The target is thiamine-phosphate synthase from Clostridia, and the binder is a 63-residue minibinder. All structures and binding outcomes here are predicted from modeled complexes, and none has been measured.

Target sequence: MIFRKEYLTLYAVTNRVHAVRESLYDQVKAALSGGVTCVQLREKYMDDDRFLEEAVKLRDLCHSFGVPLIVNDNVNVALEAGADGVHVGQEDADAGEIRKLAGRDFIIGVTAKTVEQAGRACDAGADYMGVGAVFPSPTKKGAIRITKEELRTICGSVDIPAVAIGGVNLENMAELKGCGMAGFAVVSAVFAADDVKAAAAALRGKAEEILREEEMFQEEK

Starting binder sequence: MVSPSDHLEFIEQAKSMNIKDLEELLEGLEEAAKTSEDKPVFEFRAKVVKRIIKRKKKKEAKQ

The two are predicted to dock like this:
Amino acid sequence: MIFRKEYLTLYAVTNRVHAVRESLYDQVKAALSGGVTCVQLREKYMDDDRFLEEAVKLRDLCHSFGVPLIVNDNVNVALEAGADGVHVGQEDADAGEIRKLAGRDFIIGVTAKTVEQAGRACDAGADYMGVGAVFPSPTKKGAIRITKEELRTICGSVDIPAVAIGGVNLENMAELKGCGMAGFAVVSAVFAADDVKAAAAALRGKAEEILREEEMFQEEK
Amino acid sequence: MVSPSDHLEFIEQAKSMNIKDLEELLEGLEEAAKTSEDKPVFEFRAKVVKRIIKRKKKKEAKQ
Repeated sequence: MIFRKEYLTLYAVTNRVHAVRESLYDQVKAALSGGVTCVQLREKYMDDDRFLEEAVKLRDLCHSFGVPLIVNDNVNVALEAGADGVHVGQEDADAGEIRKLAGRDFIIGVTAKTVEQAGRACDAGADYMGVGAVFPSPTKKGAIRITKEELRTICGSVDIPAVAIGGVNLENMAELKGCGMAGFAVVSAVFAADDVKAAAAALRGKAEEILREEEMFQEEK
Repeated sequence: MVSPSDHLEFIEQAKSMNIKDLEELLEGLEEAAKTSEDKPVFEFRAKVVKRIIKRKKKKEAKQ
């Protein structure tokens, strides 16, 4: 699948801890129905055979909505499942080596927390970067925080688009206006909600409002 | 340069092979990984073939 910046508008990242009353599959289906534009599958402790089986099912589901599936960290599972791409950290894999393995039309996202890291991701051939944590997260104590000014500086330092991640929700996402990100990554704001579809729809509407204003500012310059 | 669809075509072909042919394919992939500029491609494909062999052997043991 060819990367498009618009896939970053509302980027949903799974977390199995929120799949209490519904299966992860049903949560992702509800999020897609609400208008998420990209799904990242994240499984930390699952063996590869089970992860592959899950990725195939979620790929088929995401593709039925015309939405890309991104696999976290595990390039081999992503390729074998026929997922659309991967998201990796600075220590997981070199984006350049992933490109050699996967070729064109495979989406590569890289976490960046500094201008130097953003430059390396761009030079290595990443399609986008995840920049965070932009807000406090109850699940990652001690996580490095990214200020609004740092987010703006990082987004402006390279030509690849950014998705803002970490603690993003309906109440705080407007605080990131003017920072130059192409979208918002959400976890608990969607998947911990009582009504996942309705939460996704509200977040999608807010994301579009913020990003439309960003485009207007860039055009006036 | 390979593509994700090239990998998927390889995987579908490998799934149709019997265990003896897969073991020969695996030996060839592992040997190619030692000397090729495309080492990551051969290593990935070898891992996939190993998984397919394991699954086929498990199915035969249950018959």

The starting design meets the target with helices 1 and 3. On helix 1, Pro4 rests against target Ala102 and Phe106, while His7 lies on target Leu79 and hydrogen bonds to the backbone of Leu101. Binder Leu8 and Ile11 contact target Gly82 and Glu80, respectively, and binder Met1 reaches Gly103.

On helix 3, Phe44 covers target Asn76, Leu79 and Leu101, and Val48 sits against target Glu80. Binder Arg51 forms salt bridges with target Asp49 and Glu80, and binder Arg55 with Asp49. This design is the first lead.

## Variant 1: Ile11→Leu

Binder Ile11, on helix 1, rests against target Glu80. Leucine is predicted to impair binding, and the starting design remains the current lead. The variant cannot be placed reliably on the target. The two side chains are equally large but branch at different carbons, so the fit here probably depends on shape.

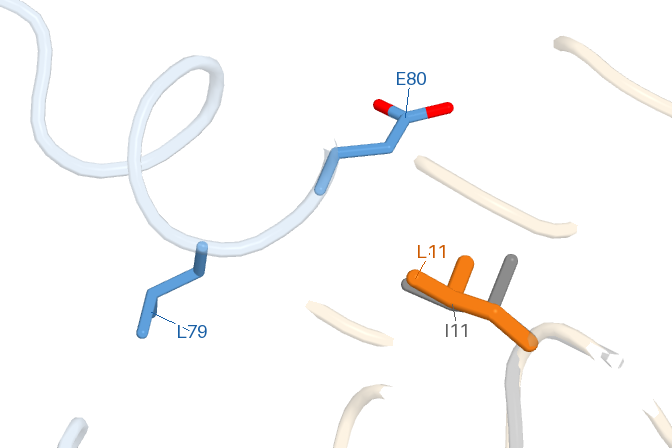
Ile11→Leu beside target Leu79 and Glu80, with the old side chain gray, the new one orange and target residues blue. Each close-up shows one of several predicted models, with close polar atoms joined by dashes; the discussion ignores those that don't recur across predictions.

## Variant 2: Phe44→Lys

Binder Phe44, on helix 3, spans target Asn76, Leu79 and Leu101. With lysine, predicted affinity decreases sharply, and the mutation is dropped. No dependable binding arrangement emerges. A narrow, charged chain is likely a poor substitute for a broad ring covering the leucines.

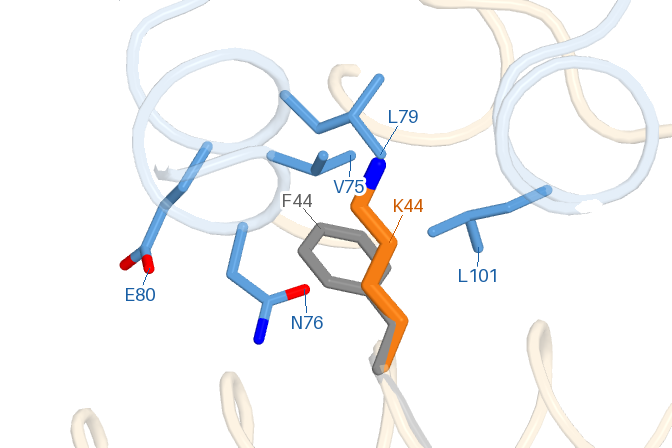
Phe44→Lys laid onto the earlier design's pose, with target Asn76, Leu79, Glu80 and Leu101.

## Variant 3: Arg51→Gln

Binder Arg51, on helix 3, forms salt bridges with target Asp49 and Glu80. The glutamine variant ranks far lower and is set aside. Its position on the target is uncertain. Glutamine can donate hydrogen bonds, but it is shorter and neutral, and presumably cannot hold these carboxylates as arginine does.

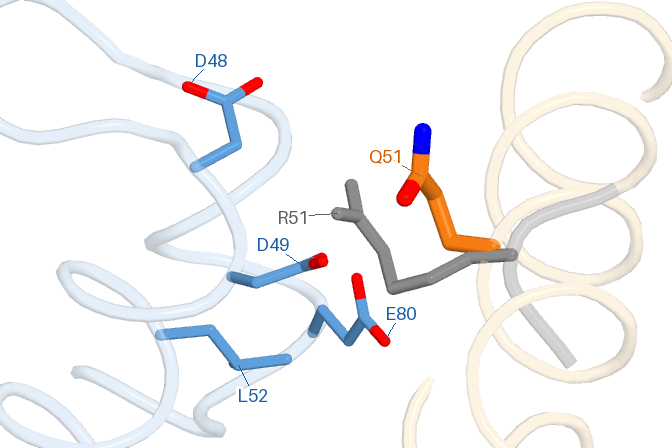
Arg51→Gln with target Asp48, Asp49, Leu52 and Glu80.

## Variant 4: Lys47→Trp

Binder Lys47, on helix 3, only grazes target Asn76. Tryptophan is predicted to improve binding, and this variant becomes the current lead.

The new ring lies against target Asp48 and Asn76. Nearby, binder Arg55 gains a salt bridge with target Glu80, while Arg51 keeps its bridge to that residue but no longer nestles against it. The broad indole probably covers surface that lysine leaves open, and the added salt bridge may contribute.

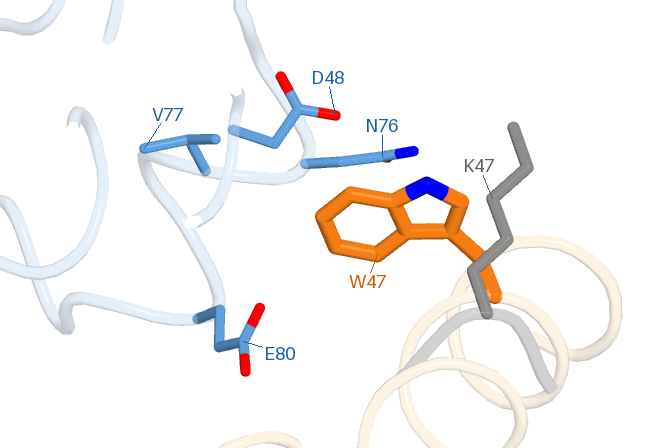
Lys47→Trp with target Asp48, Asn76, Val77 and Glu80.

## Variant 5: Pro4→Ala

In the current lead, Pro4 sits at the start of helix 1 against target Ala102, Asp105 and Phe106. Alanine is predicted to bind far better and is carried forward alongside Trp47.

Ala4 still touches target Phe106, and its backbone now hydrogen bonds with Asp105 and the backbone of Ala102. Binder Ser5 also gains a hydrogen bond to Asp105. Proline has no backbone NH, so replacing it frees a donor and removes a bulky ring, which likely lets the helix end settle onto these acceptors.

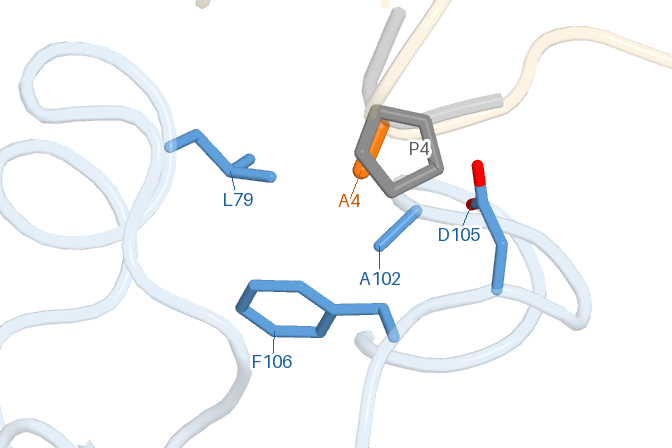
Pro4→Ala with target Leu79, Ala102, Asp105 and Phe106.

## Variant 6: Val48→Ile

Binder Val48, on helix 3, makes only light contact with target Glu80 in the current lead. Isoleucine leaves predicted affinity about the same and is not kept. It sits more fully against Glu80, but binder Trp47 loses contact with target Asp48, so the gain and loss may cancel.

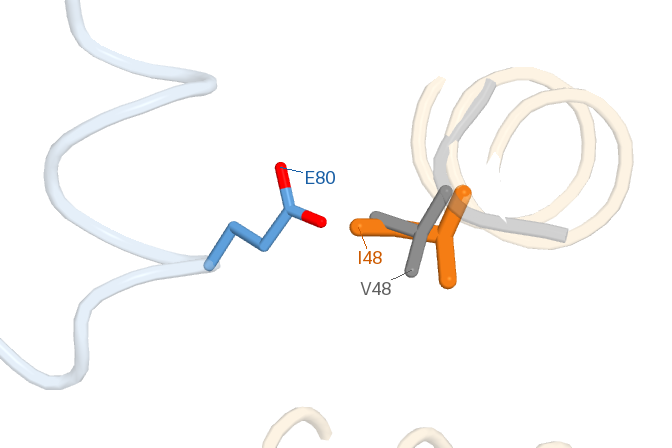
Val48→Ile beside target Glu80.

## Variant 7: Ser3→Thr

Binder Ser3, in the loop before helix 1, brushes target Ala102, Gly103 and Asp105. Threonine is predicted to be helpful, and the current lead now carries Thr3, Ala4 and Trp47. Thr3 touches the same residues just as lightly, so the contacts do not explain the gain. Its branched side chain might steady the start of the helix.

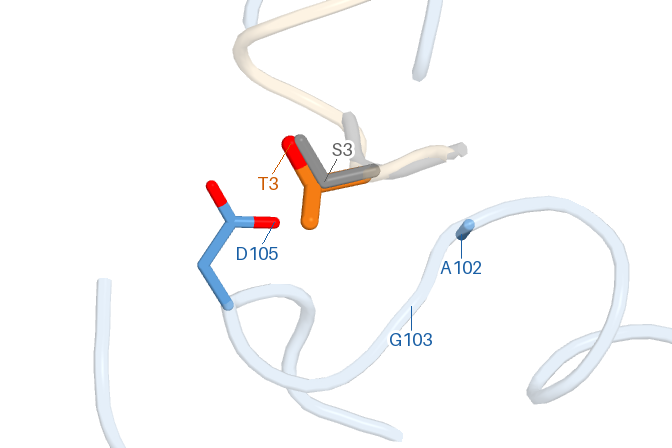
Ser3→Thr with target Ala102, Gly103 and Asp105.

## Variant 8: Met1→Glu

Met1, at the binder's N-terminus, has no persistent target contact in the current lead. Glutamate is predicted to be harmless but brings no gain, so methionine stays. Glu1 finds no lasting partner either, suggesting that this position lies outside the working interface.

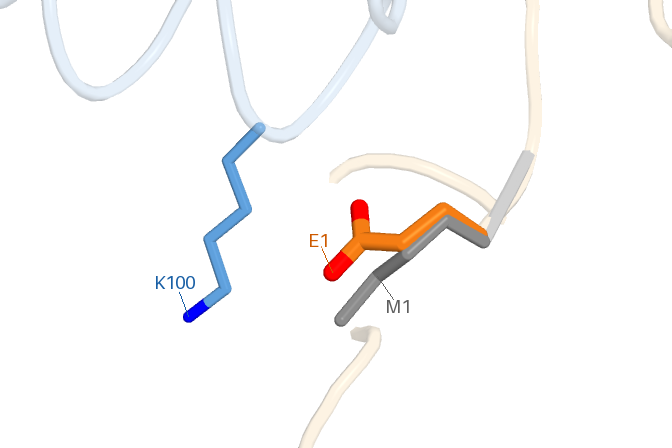
Met1→Glu with target Lys100.

## Variant 9: Pro40→Leu

Binder Pro40, on helix 3, skims target Leu101. The leucine variant ranks about level with the current lead and is not adopted. Leu40 rests against target Glu97, but a nonpolar contact with a charged residue at the edge of the site appears to add little.

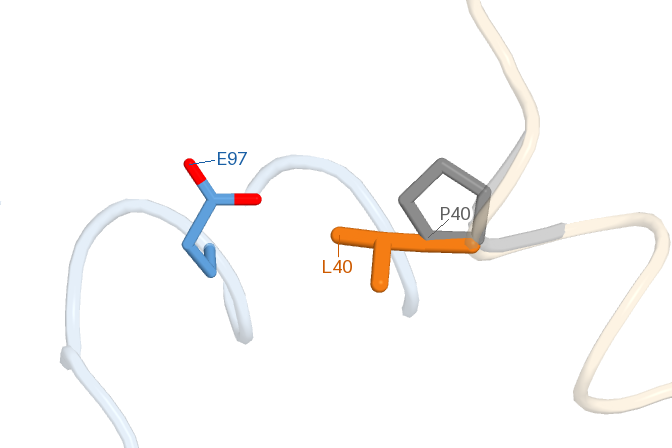
Pro40→Leu beside target Glu97.

## Variant 10: Arg51→Phe

In the current lead, Arg51 leans on target Asp48 and forms salt bridges with Asp49 and Glu80. Phenylalanine is predicted to be very harmful, and arginine stays. The modeled complex has no trustworthy arrangement. Neither a polar amide nor an aromatic ring replaces arginine, which points to a need for positive charge in this acidic patch.

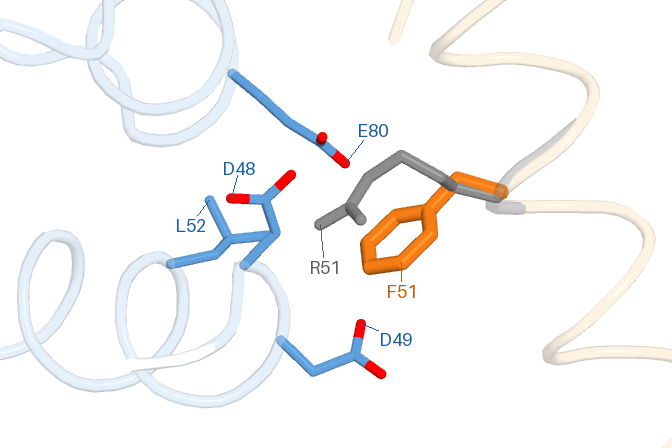
Arg51→Phe with target Asp48, Asp49, Leu52 and Glu80.

## Variant 11: Arg55→Gln

Binder Arg55, a turn further along helix 3, forms salt bridges with target Asp49 and Glu80. Predicted affinity decreases with glutamine, so the current lead stands. Gln55 only brushes Asp49, and the lost salt bridges likely account for the decline. The penalty is smaller than for the same mutation at position 51.

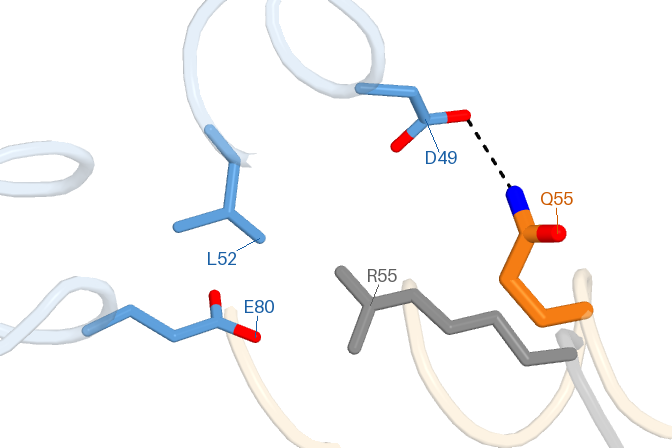
Arg55→Gln with target Asp49, Leu52 and Glu80.

## Variant 12: Phe44→Glu

The ring of binder Phe44 lies across target Asn76, Leu79 and Leu101. The glutamate variant is predicted to bind far worse and is discarded. As with lysine, its placement is unreliable. Both charges fare badly, suggesting that the trouble lies in losing the ring's nonpolar cover, whatever the sign of its replacement.

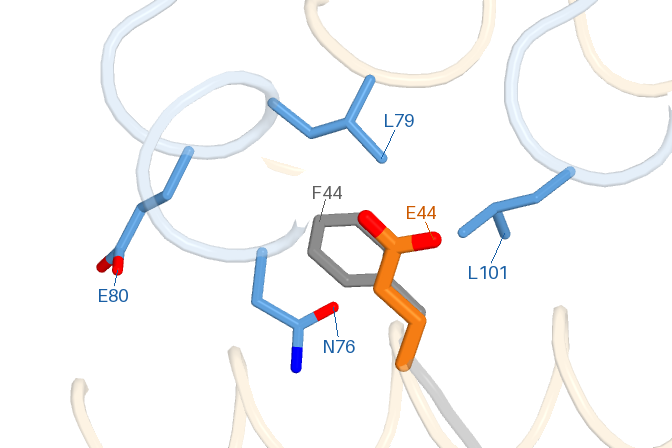
Phe44→Glu laid onto the earlier design's pose, with target Asn76, Leu79, Glu80 and Leu101.

## Variant 13: His7→Ser

Binder His7, on helix 1, rests on target Leu79 and hydrogen bonds to the backbone of Leu101. Serine is predicted to impair binding severely, so histidine remains. No well-defined complex results. Although serine can form hydrogen bonds, it is probably too short to reach that backbone or cover Leu79.

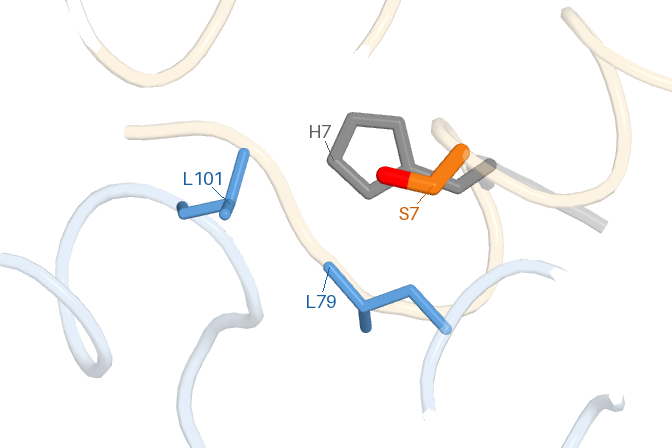
His7→Ser with target Leu79 and Leu101.

## Variant 14: His7→Phe

Here phenylalanine replaces the histidine ring that touches target Leu79 and bonds to the Leu101 backbone. This variant ranks far lower and is not kept. Its binding mode is also uncertain. Phenylalanine offers a somewhat larger ring with no hydrogen-bonding group. Taken with serine, it suggests that the site needs both the shape and the polarity of histidine.

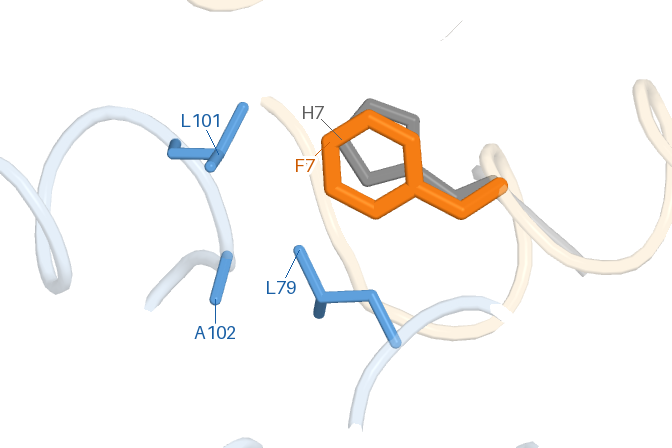
His7→Phe with target Leu79, Leu101 and Ala102.

## Variant 15: Arg55→Lys

Lysine keeps the positive charge of binder Arg55, which pairs with target Asp49 and Glu80. It is predicted to bind worse, and the current lead is unchanged. Lys55 holds no lasting contact with the target. Charge alone therefore seems insufficient: arginine's longer reach and forked guanidinium group probably allow it to engage both carboxylates.

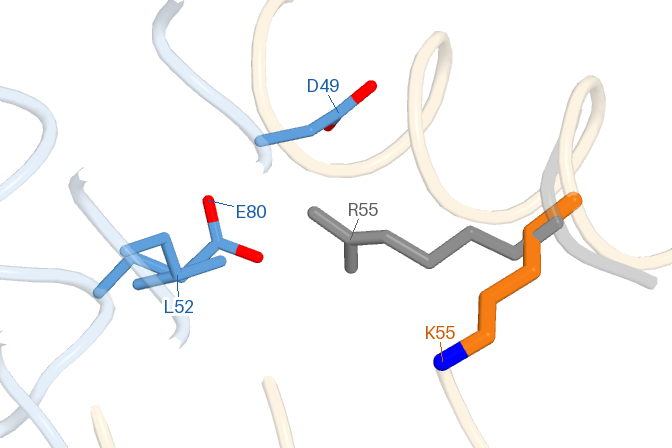
Arg55→Lys with target Asp49, Leu52 and Glu80.

## Variant 16: Phe44→Val

Valine puts a smaller nonpolar group in place of binder Phe44, which contacts target Asn76, Leu79 and Leu101. Predicted affinity decreases steeply, and phenylalanine is retained.

Val44 reaches only Leu101. Binder Trp47 also loses a contact it makes with target Glu80 in the current lead, although Arg51 moves snugly against target Asp49. Together, the mutations at position 44 suggest that the side chain must be broad as well as nonpolar.

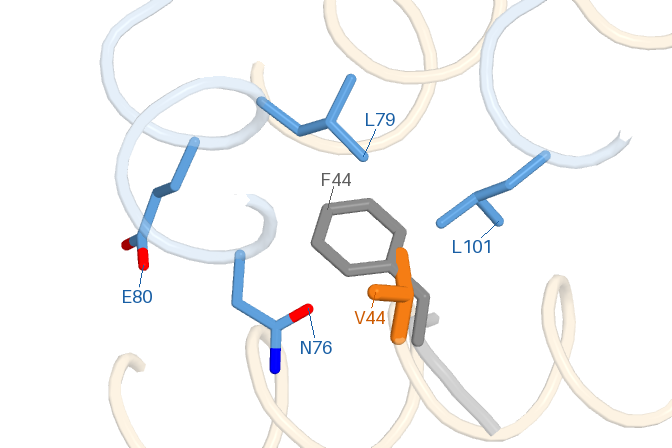
Phe44→Val with target Asn76, Leu79, Glu80 and Leu101.

## Variant 17: Arg55→Pro

Proline replaces the helix 3 arginine that bridges target Asp49 and Glu80. The mutation is predicted to be harmful and is left behind.

Pro55 has no sustained target contact. Binder Val2 gains a backbone hydrogen bond with target Gly103, and binder Val41 meets target Leu101, but these evidently do not compensate. Proline may disturb the helix, though the missing salt bridges are the simpler explanation, since glutamine and lysine also lose them and rank lower.

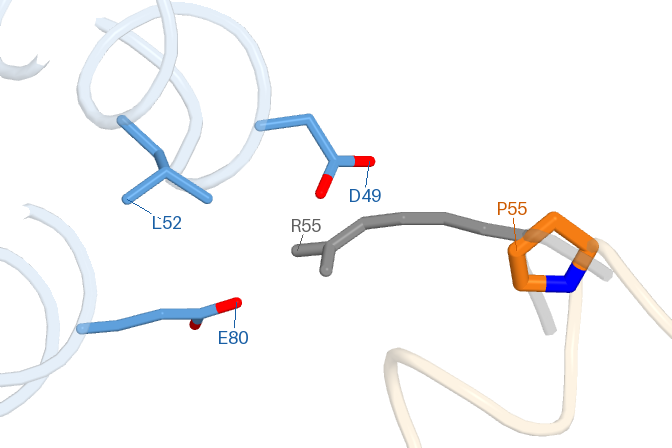
Arg55→Pro with target Asp49, Leu52 and Glu80.

## Variant 18: Trp47→Lys

Binder Trp47 now lies against target Asp48, Asn76 and Glu80, and this mutation restores the starting residue. The variant ranks lower, so tryptophan stays.

Lys47 again only grazes Asn76. Binder Arg55 loses its salt bridge with Glu80, and Arg51 settles back against that residue. This reversal of variant 4 supports the idea that the indole both covers target surface and helps arrange the neighboring arginines.

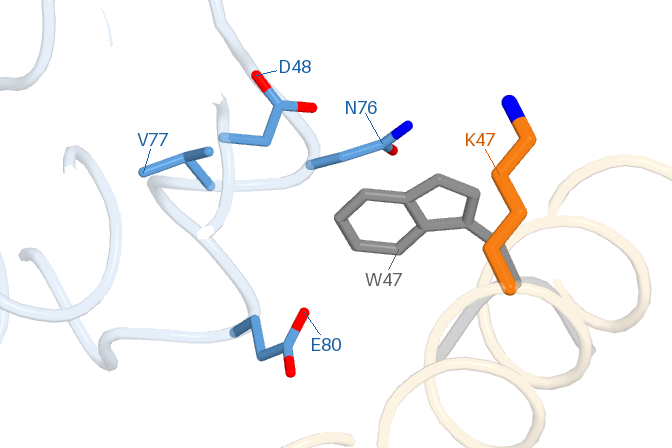
Trp47→Lys with target Asp48, Asn76, Val77 and Glu80.

## The final design

The best design is variant 7, which combines Ser3→Thr, Pro4→Ala and Lys47→Trp. It is predicted to bind far better than the starting design, and its interface is modeled with confidence.

Final binder sequence: MVTASDHLEFIEQAKSMNIKDLEELLEGLEEAAKTSEDKPVFEFRAWVVKRIIKRKKKKEAKQ

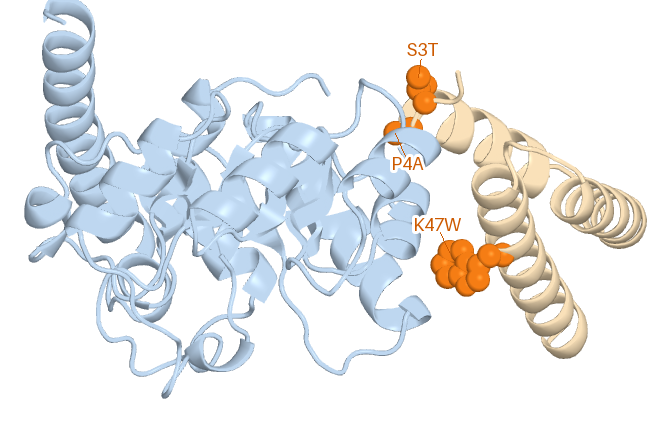
The final complex, with the target pale blue, the binder pale orange and the side chains that differ from the start as orange spheres.

## What this target wants from a binder

Over target Leu79 and Leu101, the predictions favor a broad nonpolar ring at binder position 44 and histidine at position 7, which combines ring contact with a hydrogen bond to the target backbone. Charged or small residues at 44, and serine or phenylalanine at 7, carry large predicted penalties.

At target Asp49 and Glu80, they favor arginine at binder positions 51 and 55. Position 51 is the more sensitive, and even lysine falls short at 55. Beside them, tryptophan is preferred to lysine at 47, despite the acidic surroundings. Isoleucine is preferred to leucine at 11, also against target Glu80.

Near target Ala102, Asp105 and Phe106, the predictions favor a helix end free to form hydrogen bonds, with alanine at binder position 4, supported by Ser5. Proline at 4 is best avoided, and threonine is favored over serine at 3 for reasons that remain unclear. The mutations tried at binder positions 1, 40 and 48 change little, so added contact alone does not ensure better predicted binding.